Changing a minibinder against fatty acid-binding protein homolog 3

The starting design is a helical minibinder of 80 residues, modelled against fatty acid-binding protein homolog 3 from Rhabditida. All structures and binding outcomes here come from computation, not measurement.

Target sequence: MNLYLTLFSFCFLAIMAEAASEIPEKFFGKYDLDRSENFDEFLAAKGVSWFVRQMIKLAKVSKVLAKNETPGKYNMENLTSKKNTLYHGWELGKTFEAEGLDGVAHKITFSFKDGVLSEHHIRLNDPEHSAETYYYTIENDQLVMKMVNNGITCRRWFKRSTGKK

Starting binder: MTEEELEKLIKDRGIRYSESDVRQLNYLEKKLKKNPEKFSPEEIKLLRVIRKVVDRRIKKGEIPKDSKGSKDAYSRYYLQ

Computed backbone of the complex, before any changes:
Amino acid sequence: MNLYLTLFSFCFLAIMAEAASEIPEKFFGKYDLDRSENFDEFLAAKGVSWFVRQMIKLAKVSKVLAKNETPGKYNMENLTSKKNTLYHGWELGKTFEAEGLDGVAHKITFSFKDGVLSEHHIRLNDPEHSAETYYYTIENDQLVMKMVNNGITCRRWFKRSTGKK
Amino acid sequence: MTEEELEKLIKDRGIRYSESDVRQLNYLEKKLKKNPEKFSPEEIKLLRVIRKVVDRRIKKGEIPKDSKGSKDAYSRYYLQ
Repeated sequence: MNLYLTLFSFCFLAIMAEAASEIPEKFFGKYDLDRSENFDEFLAAKGVSWFVRQMIKLAKVSKVLAKNETPGKYNMENLTSKKNTLYHGWELGKTFEAEGLDGVAHKITFSFKDGVLSEHHIRLNDPEHSAETYYYTIENDQLVMKMVNNGITCRRWFKRSTGKK
Repeated sequence: MTEEELEKLIKDRGIRYSESDVRQLNYLEKKLKKNPEKFSPEEIKLLRVIRKVVDRRIKKGEIPKDSKGSKDAYSRYYLQ
């Protein structure tokens, strides 16, 4: 066996392993909010008034995660009663700019590691203090969104849509 | 949620009103007037119930005198 060929094959496998990061098929679909844990406490810690939190509890939220038409690219959509975000054509590990649900420009980066899809945001109107990351997993065929802030861990469970919203 | 249910929840939770809370309520009502199609029937009903309860308590003099200093949570209403 040629030493150079063996060494080249090992380097190629390492490169392919790193470049093979992709979102598993079980993540794709359209999902509707089912339930939440600690969401009221999470919002309170962010300064949302009690009255507004009662209104937010009635909001309908859907998420769409899909492969993009272009291989290696993905779409994430947040469909809410007040505003939609349609993040199309992004790649894992590559930052893009888009408007968030708050109507402000964000730098957004998706990454995938160890069964967890991460969505990192920096608001451009407060870049030094606005970093937040949302963590997604699949549990019992549901999309589970986790958010942590100020020692509060919030989870929101999204079940697959049964058709028409 | 009925007015009675909301009154009980406010009492049980010890909810205190602030000027910021009233400002956020006023903002939501303004948005409802401007873009009613963005609000569900359930949201409209709840907002009206909240307004009735808040107005009744204001009439009773239950508005906190130190309602200044609340953080502006205005933009957080748009965060999900």

Binder residues L6, L9, I10 and I15 gather around target W50, while binder Y17, D21, I50 and V54 meet target F51. The binder's third helix lies across target M55 and L58, and its tail reaches target L101. Each variant is built on, and compared with, the best design so far, called the template.

Problem: Does changing L to E at position 6 and L to I at position 28 leave binding intact?

Solution: No, predicted binding is severely impaired. L6, in the first helix, rests against target W50, and L28, in the second, grazes target V52 and M55. The variant has no reliable placement on the target. A charge beside the tryptophan ring may spoil a hydrophobic contact, but the two effects cannot be separated.

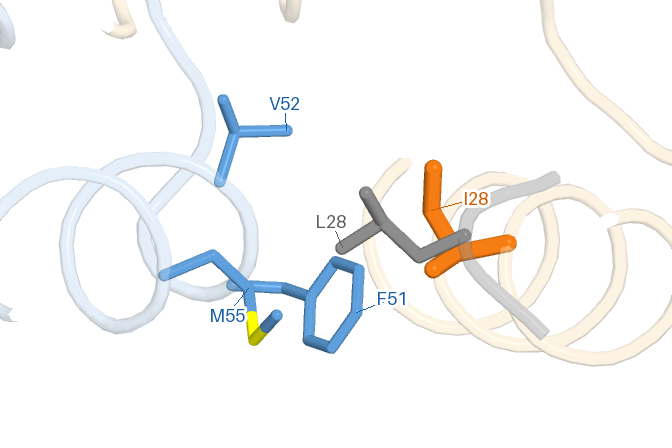
L to I at position 28 near target F51, V52 and M55, with the old side chain gray, the new one orange and target residues blue. Only one of the repeated predictions is pictured each time, with dashes for its possible hydrogen bonds; the text counts only contacts that most of the models share.

Problem: How would you describe the impact of D to Q at position 21?

Solution: Strongly negative, the prediction says. D21, in the second helix, sits against target S49 and F51, and with glutamine no dependable binding arrangement emerges. This spot may need aspartate's shortness, its charge or both.

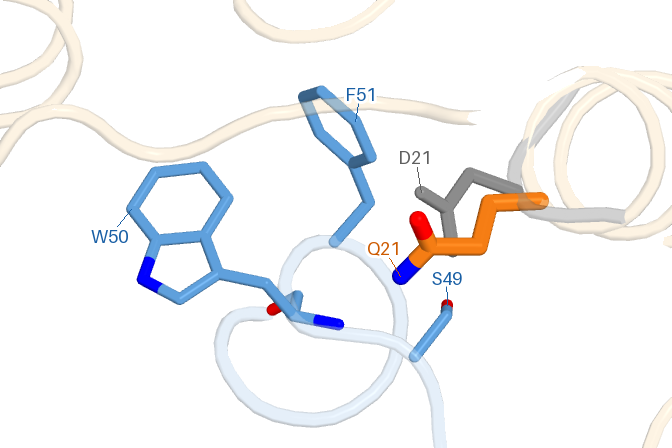
D to Q at position 21, overlaid on the template's pose beside target S49, W50 and F51.

Problem: How do E to F at position 43 and I to K at position 50 alter the interaction?

Solution: The modelled interaction is greatly diminished. In the third helix, E43 touches target M55 and L58 and forms a salt bridge with target K82, while I50 covers target F51 and M55. The variant cannot be placed with confidence. Removing a charge pair and putting lysine on a greasy patch could each contribute.

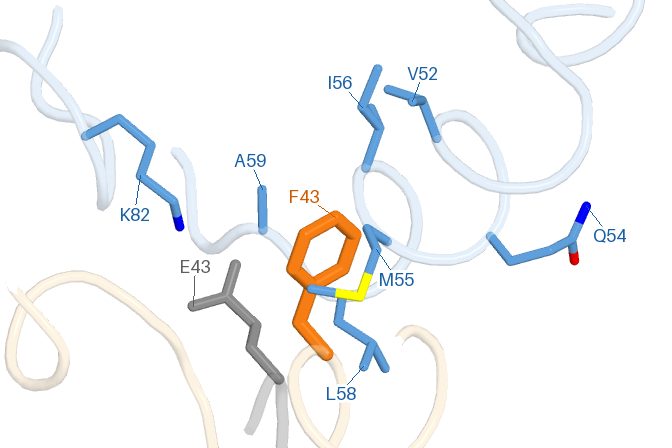
E to F at position 43, overlaid on the template's pose near target M55, L58 and K82.

Problem: Does R to L at position 76 preserve binding?

Solution: No, it impairs computed binding. R76, in the fourth helix, lies near the like charge of target K46. Leucine removes that repulsion and meets target K46 and V48, but the binder shifts. The local contacts look favorable and do not explain the loss.

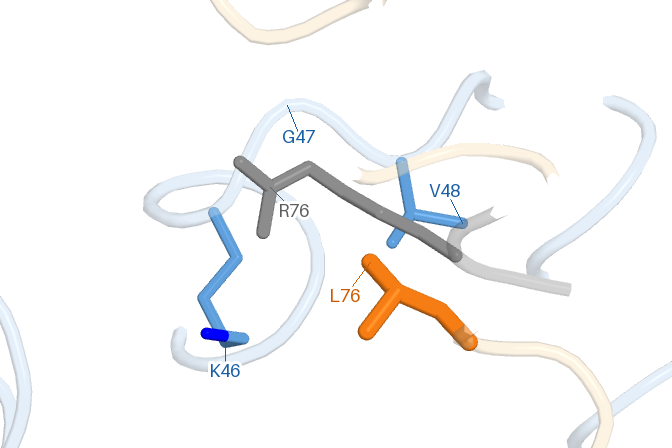
R to L at position 76 beside target K46, G47 and V48.

Problem: What is the impact of I to D at position 15 with E to K at position 43?

Solution: Very negative, by prediction. The loop residue I15 leans on target W50, and E43 pairs with target K82. No convincing complex results. Aspartate is a poor partner for an aromatic face and lysine would confront another lysine, so either change may be responsible.

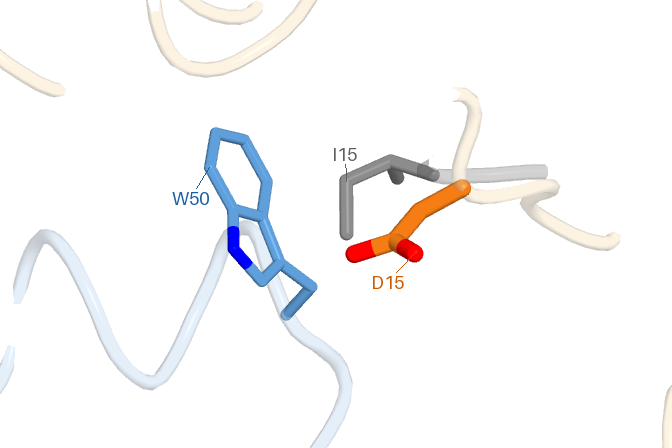
I to D at position 15, overlaid on the template's pose next to target W50.

Problem: How do E to M at position 43 and A to N at position 73 affect the interaction?

Solution: It is expected to weaken sharply. Methionine cannot keep the salt bridge to target K82, and asparagine adds polar bulk where A73, in the fourth helix, brushes target V48. Both are only possible causes, since the variant's position on the target is uncertain.

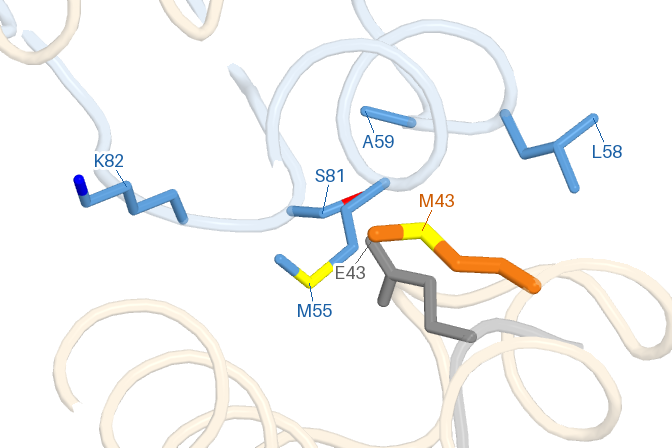
E to M at position 43 near target M55, L58 and K82.

Problem: Does L to Q at position 79 leave binding intact?

Solution: Yes, and predicted binding improves greatly. L79, in the tail, has no consistent partner. Glutamine settles against target T80 and L101 and hydrogen bonds to target T85 and the backbone of target L101. Its amide, both a donor and an acceptor, probably anchors the tail. Elsewhere, binder K38 gains a backbone hydrogen bond to target S81, while binder Q24 loses one to the backbone of target S49. This variant becomes the template.

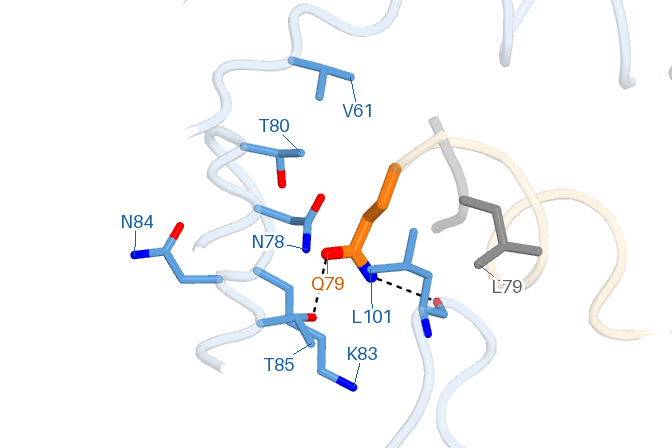
L to Q at position 79 near target T80, T85 and L101, with the old binder overlaid on the new pose.

Problem: How would you describe the impact of K to H at position 38 with Y to M at position 74?

Solution: Strongly negative in the model. The loop residue K38 lies against target S81 and K82 and makes backbone hydrogen bonds to both, whereas histidine only touches K82. Y74, in the fourth helix, contacts target M55 and I56 and hydrogen bonds to target K82, whereas methionine meets only target V52. The binder shifts, and Q79 loses its bond to target T85. Either change could loosen the hold on the target's K82 loop.

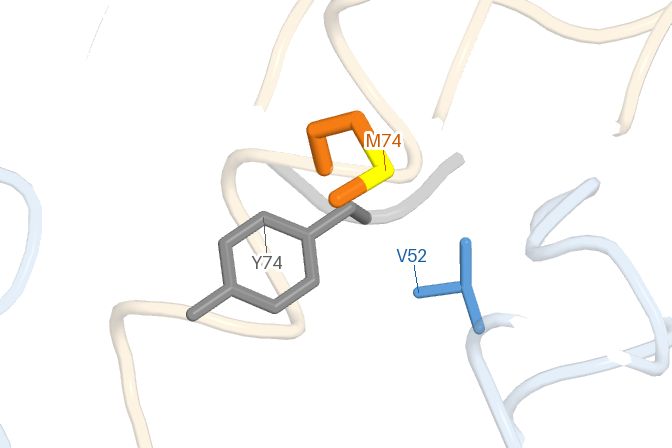
Y to M at position 74 near target V52, with the old binder overlaid on the new pose.

Problem: How do S to Q at position 75 and Q to L at position 80 alter the interaction?

Solution: The predicted interaction is enhanced. Position 75, in the fourth helix, skims target L101 and D102 with either residue. At the binder's tip, leucine trades a hydrogen bond to target Y134 for packing against target F39, Y134 and M147, keeping the backbone bond to target R156. Filling this hydrophobic site plausibly explains the gain, though neither change is tested alone. Both enter the template.

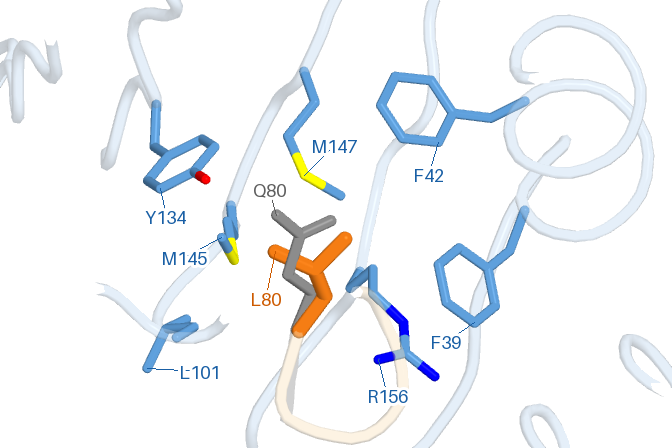
Q to L at position 80 among target F39, Y134, M147 and R156.

Problem: Is binding preserved with D to Q at position 21 and Y to F at position 77?

Solution: No, computed binding falls steeply. In this template D21 hydrogen bonds to target S49 and presses on target F51, while glutamine merely grazes F51. Binder L6, I10 and I15 also lose contacts with target W50 or F51. In the fourth helix, F77 keeps tyrosine's contacts with target L43, K46 and V48 and adds target I56. Position 21 is the likelier cause, given that change's earlier result alone.

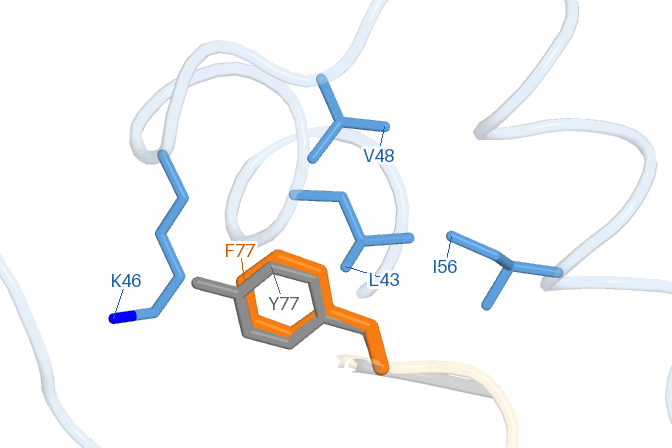
Y to F at position 77 beside target L43, K46, V48 and I56.

Problem: What impact do Y to W at position 74 and Q to V at position 79 have?

Solution: A large negative one is predicted. Tryptophan exchanges tyrosine's contacts with target M55, I56 and K82 for target V52. Valine stays against target T80 and L101 and gains a backbone hydrogen bond to target K63, but lacks glutamine's bonds to target T85 and L101. The polar links lost at either position may outweigh the additions, which include a salt bridge between binder R76 and target D102.

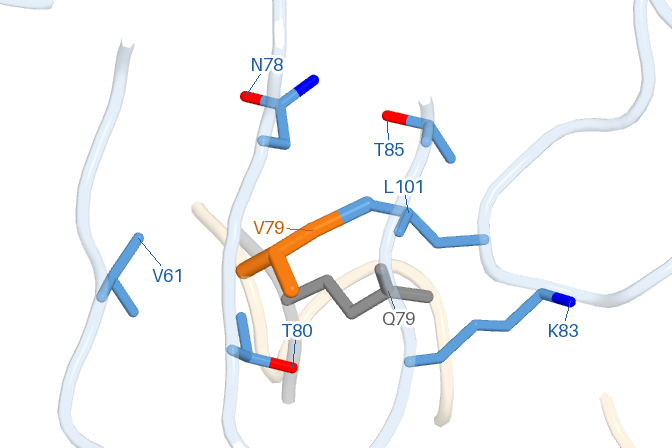
Q to V at position 79 near target N78, T80, T85 and L101.

Problem: How does Q to W at position 79 alter the interaction?

Solution: The modelled interaction is diminished. Tryptophan lies against target N78, L101 and Y134 but gives up the hydrogen bonds to target T85 and L101, and binder Y74 loses its bond to target K82. Taken with leucine and valine, this suggests that the site values glutamine's hydrogen bonding above hydrophobic bulk.

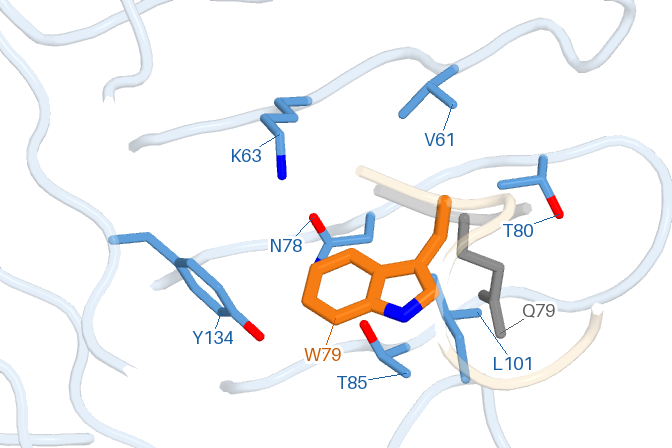
Q to W at position 79 near target N78, T85, L101 and Y134.

Problem: Does E to W at position 43 leave binding intact?

Solution: No, it is predicted to impair binding severely. E43 touches target L58 and pairs with target K82, and with tryptophan the binder finds no trustworthy fit. The lost negative charge would fit every replacement tried here, although the large ring may also crowd the interface.

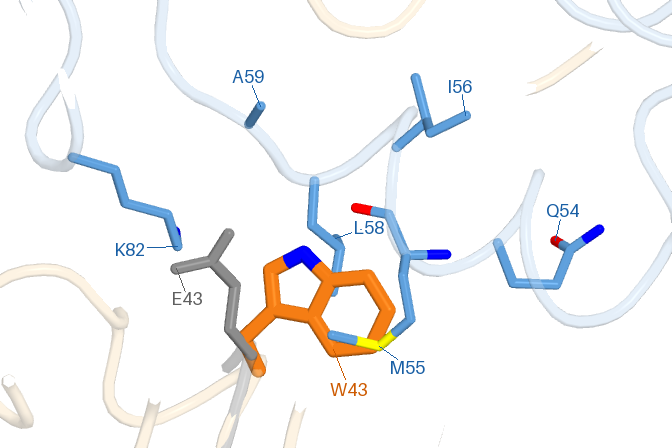
E to W at position 43, overlaid on the template's pose near target M55, L58 and K82.

Problem: How would you describe the impact of Y to F at position 17 with S to L at position 70?

Solution: Positive, according to the prediction. Both positions lie in loops. Y17 only brushes target F51 in this template, while phenylalanine packs against it. S70 has no steady partner, while leucine just reaches target K46, G47 and V48. Nearby packing rearranges, with binder L25 gaining contact with target F51 as binder I10 and I15 lose it. Closer aromatic contact may help, but the credit cannot be divided. Both changes join the template.

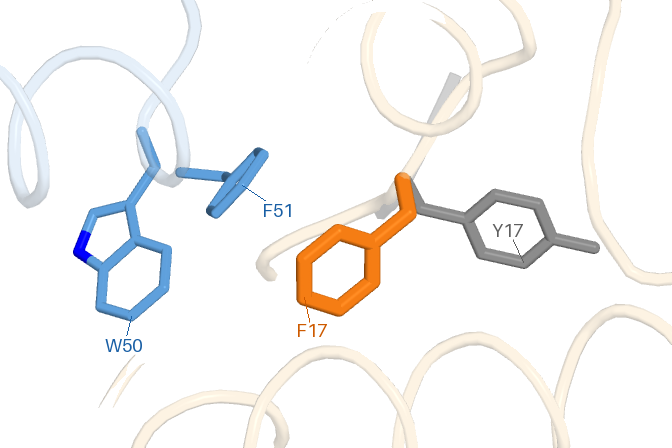
Y to F at position 17 beside target W50 and F51.

Problem: How do K to D at position 38 and D to E at position 72 affect the interaction?

Solution: The computed interaction is greatly diminished. Aspartate at position 38 keeps none of lysine's packing or backbone hydrogen bonds with target S81 and K82, and binder L80 loses touch with target F39. Position 72, in a loop, makes no lasting contact either way. The contacts point to position 38, where the side chain may influence how the backbone sits.

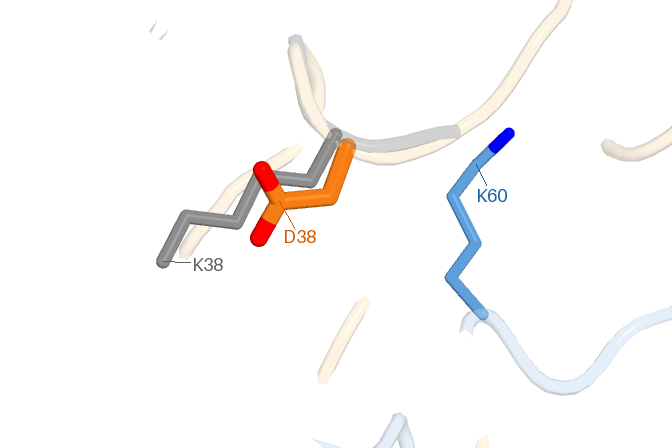
K to D at position 38 with target K60, the old binder overlaid on the new pose.

Problem: Does D to E at position 72 alone leave binding intact?

Solution: Yes, predicted binding is essentially untouched. Neither acidic residue engages the target steadily, which strengthens the case that position 38 causes the preceding loss. The template keeps D72.

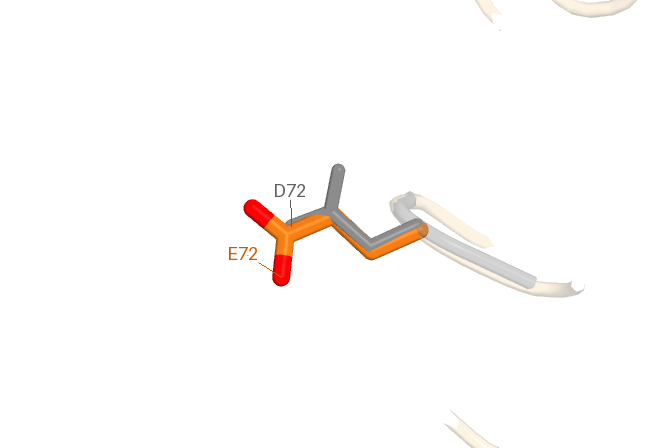
D to E at position 72, with no target residue close enough to draw.

The best design overall carries Y to F at position 17, S to L at 70, S to Q at 75, L to Q at 79 and Q to L at 80. It is predicted to bind far better than the start, and its interface is modelled with confidence.

Best binder: MTEEELEKLIKDRGIRFSESDVRQLNYLEKKLKKNPEKFSPEEIKLLRVIRKVVDRRIKKGEIPKDSKGLKDAYQRYYQL

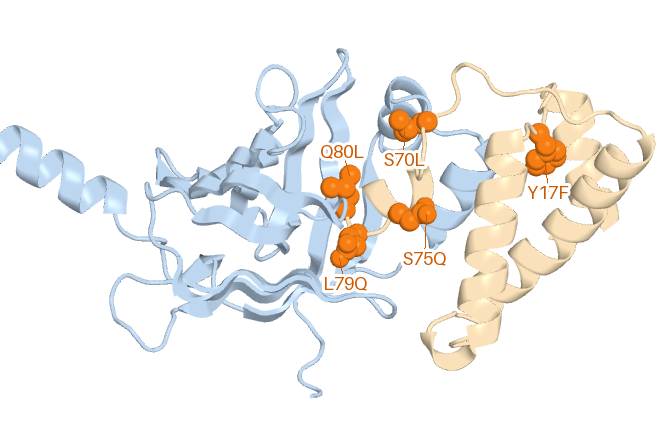
The whole complex, with the target pale blue, the binder pale orange and side chains that differ from the start as orange spheres.

Against this target, the predictions favor hydrophobic cover for target W50, F51 and M55, supplied by binder L6, L9, I15, F17, L25, L28, L46, L47 and I50. Beside that patch they favor a short aspartate at binder position 21 for target S49, glutamate at 43 for target K82, and lysine at 38, where backbone bonds hold target S81 and K82. Binder Y74 and Y77 add aromatic packing. In the tail, they favor glutamine at 79 to hydrogen bond with target T85 and L101 and, less certainly, leucine at 80 for target F39, Y134 and M147.

The predictions argue against glutamine at binder position 21, leucine at 76, hydrophobic residues at 79 and loss of the acid at 43. On the weaker evidence of paired changes, they also discourage replacing binder K38 or Y74 and introducing charges against the target's W50, F51 and M55 patch.